Mutations in an antibody Fv modelled against an XRE family transcriptional regulator

The target was an XRE family transcriptional regulator, with the sequence: MAKQMTFKDLYLREKEKPTPAQSFIEDIAELTKRSANTVRMWLQGKQTPDALAQSLIAEKFDIDVSTLFPEN

The starting Fv, numbered sequentially along each chain, was: VH: QVQLVQSGSELKKPGASVKVSCKASEYTFTKHLMNWVKQAPGQGFEWMGWILPSLGKPTYAQGFTGRFVFSLDTSVSTAYLQISSLKAEDTATYYCANIRGGPLAYWGQGTTVTVSS VL: DVVMTQTPPSLPVNPGEPASISCRSSQSIPKYSYPLILHWYLQKPGQSPQLLIYKISNRASGVPDRFSGSGSGTDFTLKISWVEAEDVGVYFCSQDRALSYTFGGGTKLEIK

In silico complex, binder last:
Amino acid sequence: MAKQMTFKDLYLREKEKPTPAQSFIEDIAELTKRSANTVRMWLQGKQTPDALAQSLIAEKFDIDVSTLFPEN
Amino acid sequence: QVQLVQSGSELKKPGASVKVSCKASEYTFTKHLMNWVKQAPGQGFEWMGWILPSLGKPTYAQGFTGRFVFSLDTSVSTAYLQISSLKAEDTATYYCANIRGGPLAYWGQGTTVTVSS
Amino acid sequence: DVVMTQTPPSLPVNPGEPASISCRSSQSIPKYSYPLILHWYLQKPGQSPQLLIYKISNRASGVPDRFSGSGSGTDFTLKISWVEAEDVGVYFCSQDRALSYTFGGGTKLEIK
């Protein structure tokens, strides 16, 4: 018989599920073929997406590139 | 209204090449991906990939990385699909299409390529 | 690859009757994925496809309110509350994860 799930095990399983913000980061990472850490760097302002990444994000959300990335 | 107008249907022999055009109007050509989609007779759709006009950068779906080439002429807002070494299995209607926020919102009228001996 | 499976492949319906088309994905479409990635198209005879329903449940411009979409996870449904002659054609679901598209095999709606 497999070991039964404790209350803490149940909590840890639920904690591992992505939050909406984590899901957004993973979706952008998949779209742009970059790591989740790279996307976090973009959100923190430590790096800027290249022109291709900016265009793909703009297409996905149907928002003008200059609106999404106004410093560029 | 966004319009995507494709070139006329083609009858080709195996081994030939074909170049389908898709002329875009009523939007800024360089701001949106141009997608290509294949529909074999009586069948559903296969997404072939897209090209980003601002960078001229194509991406091909699996199965379309060989004989298929996407290209552009931004001066006339036109995208091209070239298929070389045509095979009978290339017989299909080919569509260009634009994305708007996820879905393929605007489609060309389709170009039927028939490959027969 | 995300495989989209539609049922039924053919759907004969009398005018005025309801219709229901099912689409199942091989991978769960996350509740929180932004934007929602499940869409429906209609290809009327001799025409190119047109967007019918986007992001599971939103009707495209000009689509009558007798069309509705629903679903979550792996199971999605397009409903027509009553069928009219102009509804004939082939209905396709699709998904667009990472702007890469896969389509269901289609459901041909016919008037009996």

All structures and effects described here were predicted computationally, and none was checked by experiment.

The first design changed P to A at VH position 103 and P to L at VL position 35, and was expected to make little difference. VH 103 made no stable contact either way. VL L35 traded proline's packing on target K60 and F61 for packing on D27 and E30 and a backbone hydrogen bond to K60. The starting Fv remained the parent.

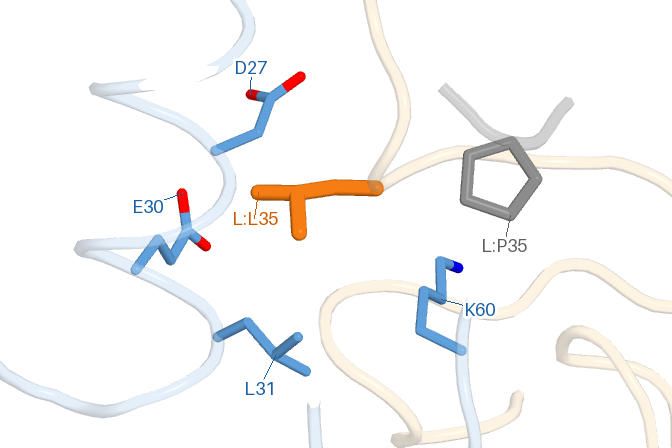
VL P to L at position 35 near target D27, E30 and K60, with the old binder overlaid on the new pose (old side chain gray, new orange, target blue). Each close-up shows one of several predicted models, with close polar atoms joined by dashes; the description keeps to bonds found in a majority of the models.

Combining L to I at VH position 33, S to E at VL position 33 and A to R at VL position 98 was expected to hurt badly. No reliable pose emerged, leaving the cause uncertain. In the parent, VH L33 had packed against target L56 and E59, and VL A98 against target E30.

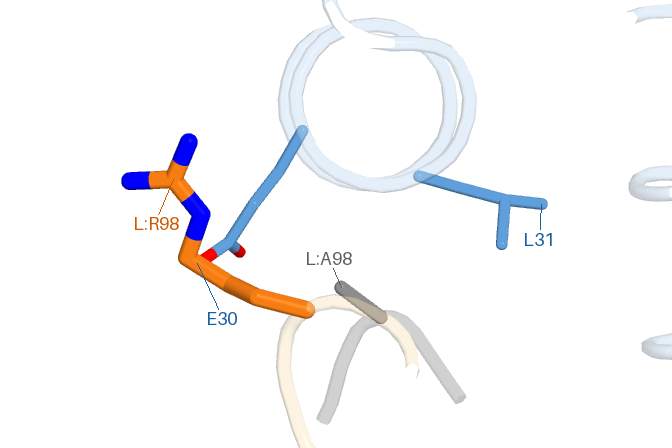
VL A to R at position 98 near target E30 and L31, overlaid on the parent's pose.

Two VH mutations, K to I at position 31 and L to P at position 52, were also expected to hurt greatly. The complex could not be modelled with confidence. Isoleucine could not preserve the lysine's salt bridge to target D64, and proline may have distorted a loop that had rested on target L52 and S55.

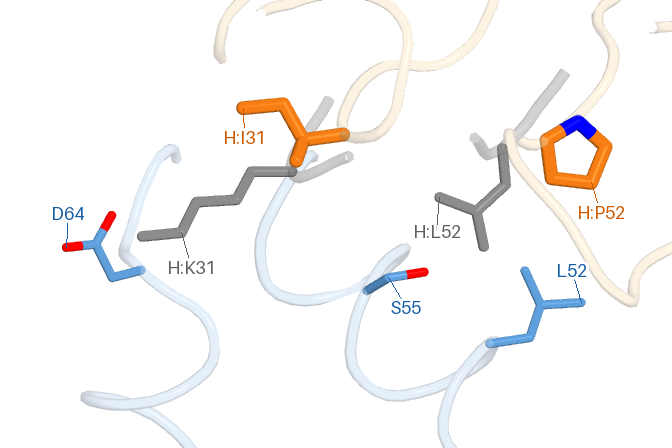
VH K to I at position 31 and L to P at position 52, with target L52, S55 and D64.

With L to Q at VH position 33 and Y to F at VL position 32, the design was expected to suffer severely. Again the pose was uncertain. Glutamine put a polar group where leucine had met target L56, while phenylalanine removed the hydroxyl from a ring that had touched target P20.

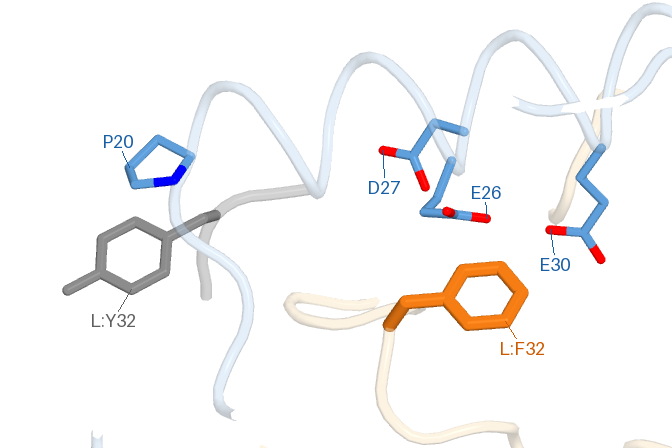
VL Y to F at position 32 near target P20 and D27, overlaid on the parent's pose.

G to N at VH position 101, together with P to I at VL position 35, was expected to help. VH N101 packed on target D62, replacing glycine's backbone hydrogen bond to E59. VL I35 reached target D27, E30 and K60, while VL A98 and L99 gained contacts with target L31 and L56. This added nonpolar packing may have outweighed several lost VH contacts, and the design became the parent.

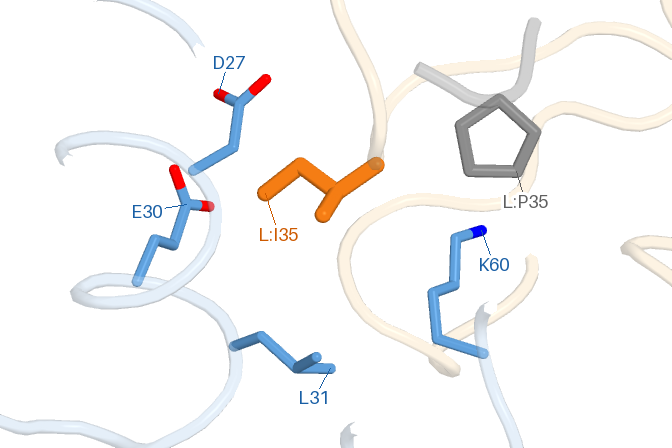
VL P to I at position 35 near target D27, E30 and K60, with the old binder overlaid on the new pose.

Changing L to P at VH position 55 and Y to K at VL position 34 was expected to hurt considerably. The proline lost leucine's contacts with target A51 and L52. VL Y34 had covered target S23, F24, D27 and F61; lysine kept the backbone hydrogen bond to D27 but packed only on F61, probably for want of a broad ring.

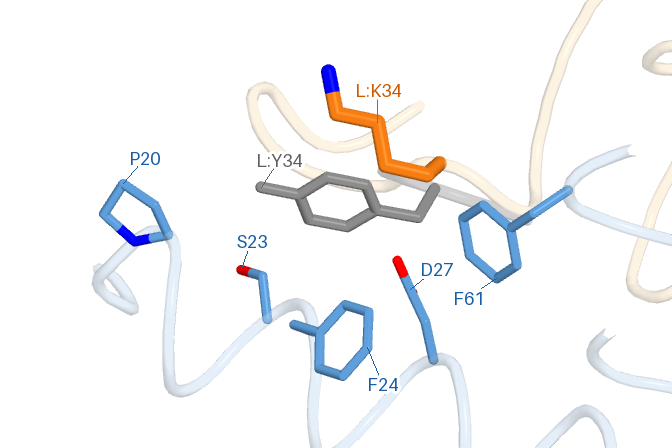
VL Y to K at position 34, with target S23, F24, D27 and F61.

In VH, K to E at position 57 with I to G at position 99 was expected to hurt. Glutamate packed on target L52 as lysine had, but glycine barely reached target E59, which isoleucine had lain against. VH N101 also lost target D62, suggesting a less well supported CDR-H3.

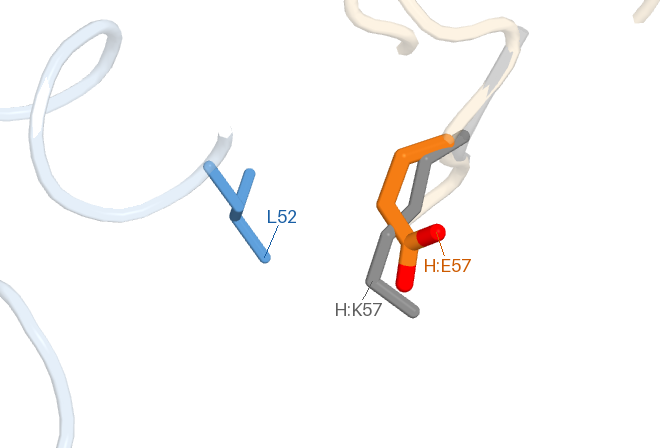
VH K to E at position 57, beside target L52.

The pairing of L to I at VH position 52 and Y to T at VL position 34 was likewise expected to hurt. Isoleucine only grazed target S55, on which leucine had packed. Threonine added a hydrogen bond to target D27 and retained F61, but gave up S23 and F24, so polar bonding seemed a poor substitute for aromatic surface.

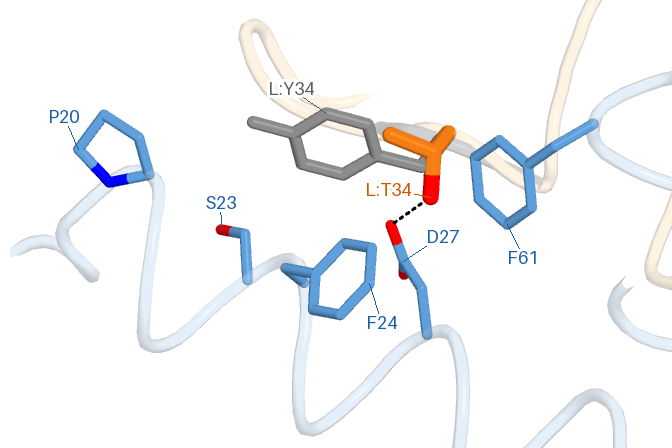
VL Y to T at position 34, with target S23, F24, D27 and F61.

K to E at VH position 57 returned alongside P to T at VH position 58 and L to T at VL position 36, and the set was expected to help. VH E57 still packed on target L52, and neither threonine made a steady contact. VL I35 gained a backbone hydrogen bond to target K60, but the contacts explained little else. This design became the parent.

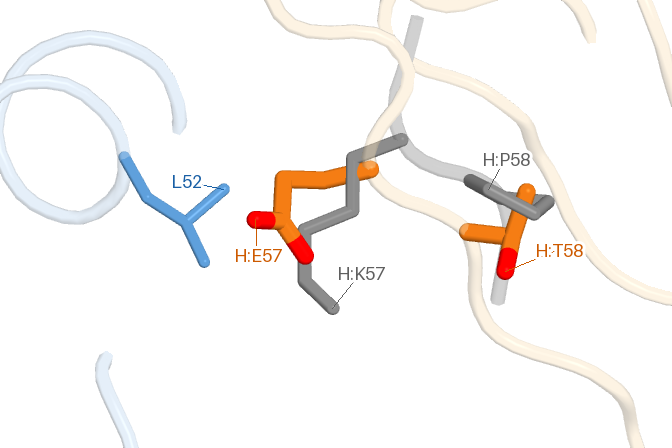
VH K to E at position 57 and P to T at position 58, near target L52.

No appreciable change was expected from E to D at VH position 57 with R to K at VL position 97. Aspartate kept the packing on target L52. Lysine lost arginine's salt bridge to target E30, which suggested that this pairing was dispensable. The parent was retained.

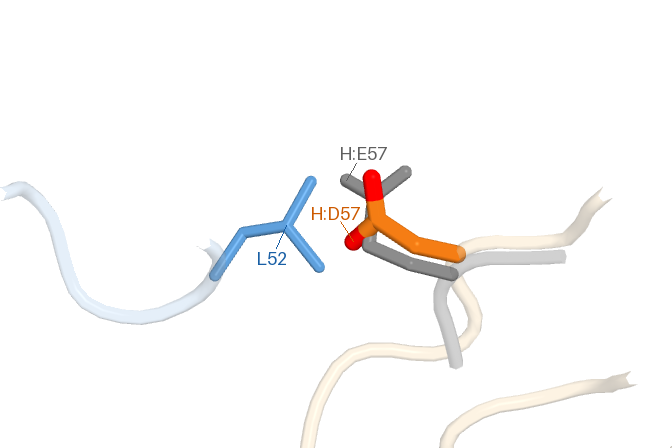
VH E to D at position 57, beside target L52.

Two VL mutations, Y to R at position 32 and A to E at position 98, were expected to hurt substantially. Arginine packed on target P20, whereas the parent's tyrosine had only brushed S23 and D27. Glutamate kept alanine's contact with target L31 but brought its negative charge close to target E30, a plausible source of repulsion.

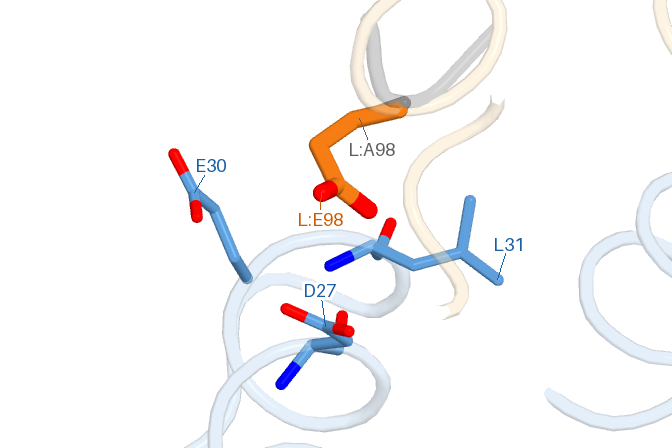
VL A to E at position 98, with target D27, E30 and L31.

A design carrying L to Y at VH position 33, Y to V at VL position 32 and L to V at VL position 99 was expected to hurt severely. It had no dependable pose. VL L99 had spanned target L31, L56, E59 and K60, perhaps beyond valine's reach, and tyrosine may have crowded target E59.

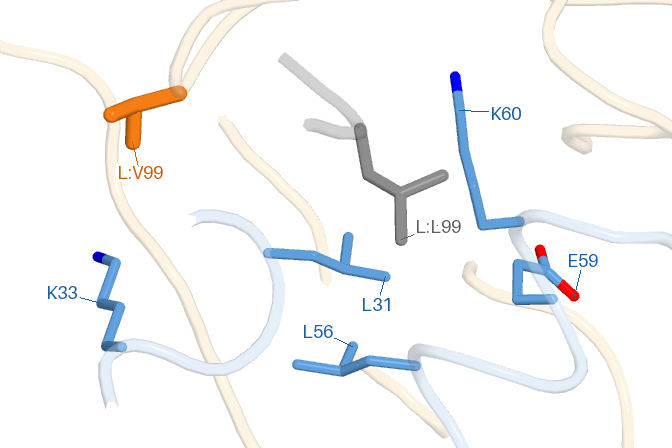
VL L to V at position 99 near target L31, L56, E59 and K60, overlaid on the parent's pose.

L to I at VH position 33 and S to E at VL position 33, now without the mutation at VL 98, were still expected to hurt badly. Isoleucine preserved both contacts with target E59. Glutamate lost serine's slight contact with target D27, and neighbouring VL Y34 lost its backbone hydrogen bond to that residue. An acid beside this acidic helix may have displaced the loop.

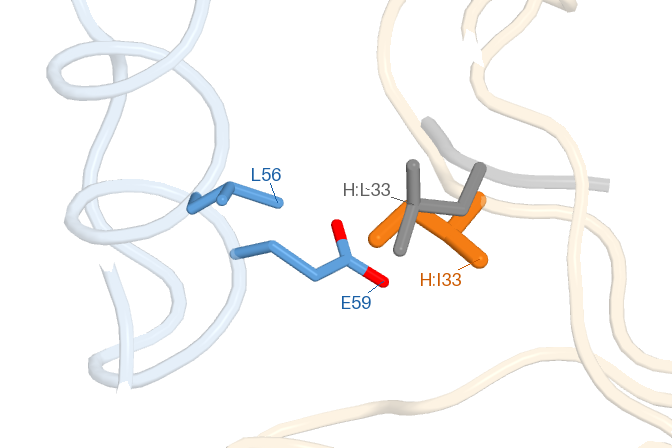
VH L to I at position 33, with target L56 and E59.

In VL, I to D at position 37 with R to H at position 97 was expected to help. Isoleucine had made no stable contact, whereas aspartate formed a salt bridge with target K60, which was also paired with VL D96. Histidine replaced the salt bridge to target E30 with a hydrogen bond and packing. Either change could have supplied the gain, and both passed into the new parent.

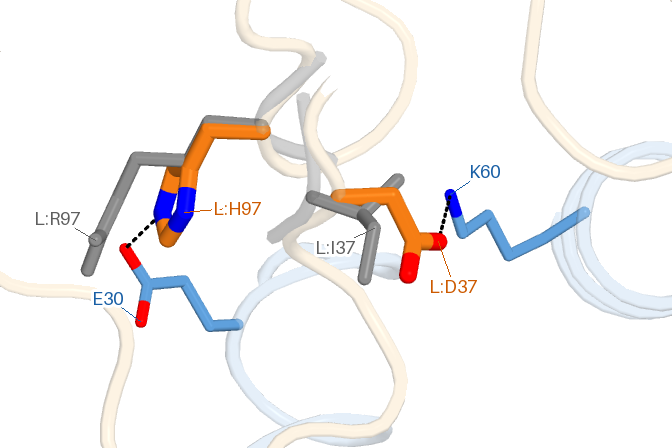
VL I to D at position 37 and R to H at position 97, with target E30 and K60.

Three VL mutations, Y to M at position 34, D to Y at position 96 and H to Y at position 97, were expected to hurt greatly. No credible pose was found. Together they removed the ring over target F24 and F61, one acidic partner of K60 and the histidine bonded to E30.

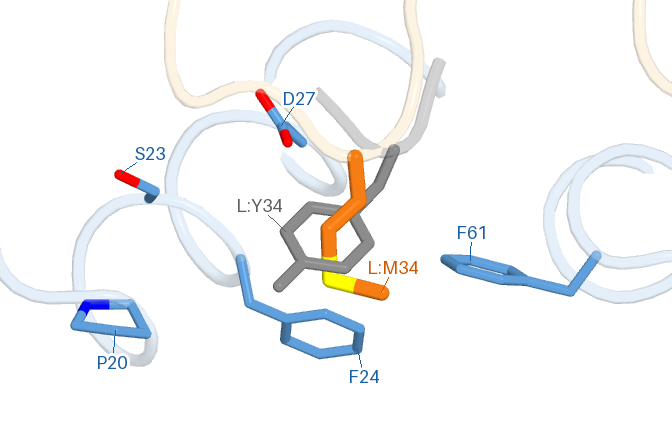
VL Y to M at position 34, with target S23, F24, D27 and F61.

E to D at VH position 57 with L to K at VL position 99 was expected to do serious harm. The pose was unresolved. Because the aspartate had been tolerated earlier, suspicion fell on the lysine, which would place a charge between target L31 and L56 and near K60.

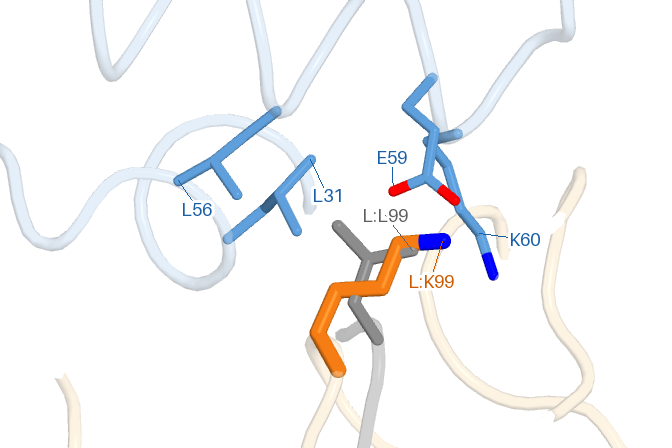
VL L to K at position 99, with target L31, L56, E59 and K60.

Substituting H to R at VH position 32 and L to S at VH position 55 was expected to hurt. Arginine exchanged a hydrogen bond to target E59 for a salt bridge to D62. Serine, like proline before it, lost target A51 and L52, a loss the new bridge apparently did not offset.

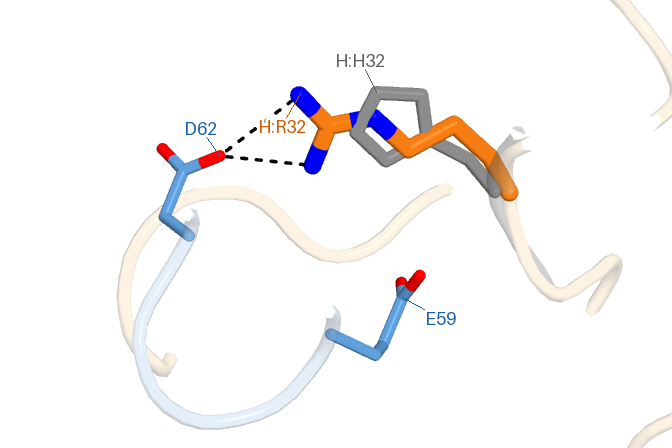
VH H to R at position 32, with target E59 and D62.

Y to F at VL position 32 with I to D at VL position 35 was expected to hurt markedly. Aspartate lost isoleucine's packing on target D27, E30 and L31, possibly repelled by the two acids. The loop rearranged: phenylalanine moved from target T19 and P20 to D27, L31, K60 and F61, and VL Y34 left target S23 and F24.

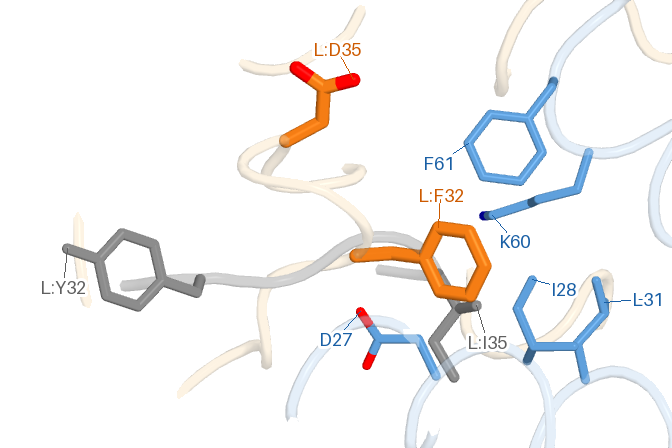
VL Y to F at position 32 and I to D at position 35 near target D27, L31, K60 and F61, with the old binder overlaid on the new pose.

The best design overall was the one that introduced VL D37 and H97, and it also carried VH E57, T58 and N101 and VL I35 and T36. It was expected to improve greatly on the starting Fv, and its interface was modelled with confidence. Its sequence was: VH: QVQLVQSGSELKKPGASVKVSCKASEYTFTKHLMNWVKQAPGQGFEWMGWILPSLGETTYAQGFTGRFVFSLDTSVSTAYLQISSLKAEDTATYYCANIRNGPLAYWGQGTTVTVSS VL: DVVMTQTPPSLPVNPGEPASISCRSSQSIPKYSYITDLHWYLQKPGQSPQLLIYKISNRASGVPDRFSGSGSGTDFTLKISWVEAEDVGVYFCSQDHALSYTFGGGTKLEIK

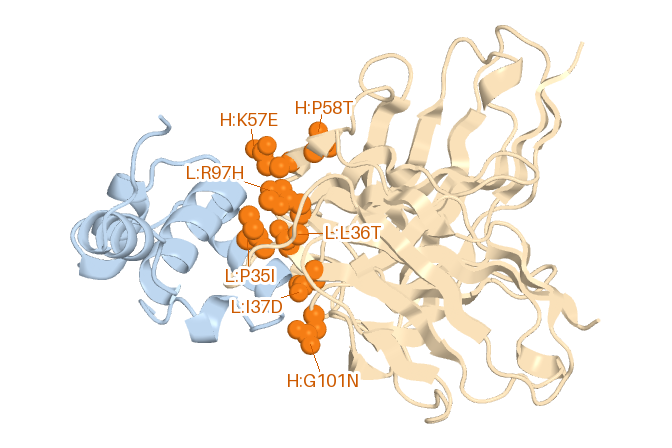
The final complex, with the target pale blue, the binder pale orange and side chains differing from the start as orange spheres.

Although no mutation was tried alone, the predictions favored a consistent chemistry. In VL, they favored tyrosine at 34 over target F24 and F61, isoleucine at 35 and alanine at 98 against target L31, and leucine at 99 between target L31 and L56. Target K60 suited acids at VL 37 and 96, and target E30 accommodated histidine at VL 97. In VH, they favored leucines at 33, 52 and 55 along the target helix from A51 to E59, with H32 bonded to target E59, K31 paired with target D64 and N101 against target D62. They disfavored designs that put acids at VL 33, 35 or 98, near target D27 and E30, put prolines at VH 52 or 55, replaced VL Y32 or Y34, or shortened or charged VL L99.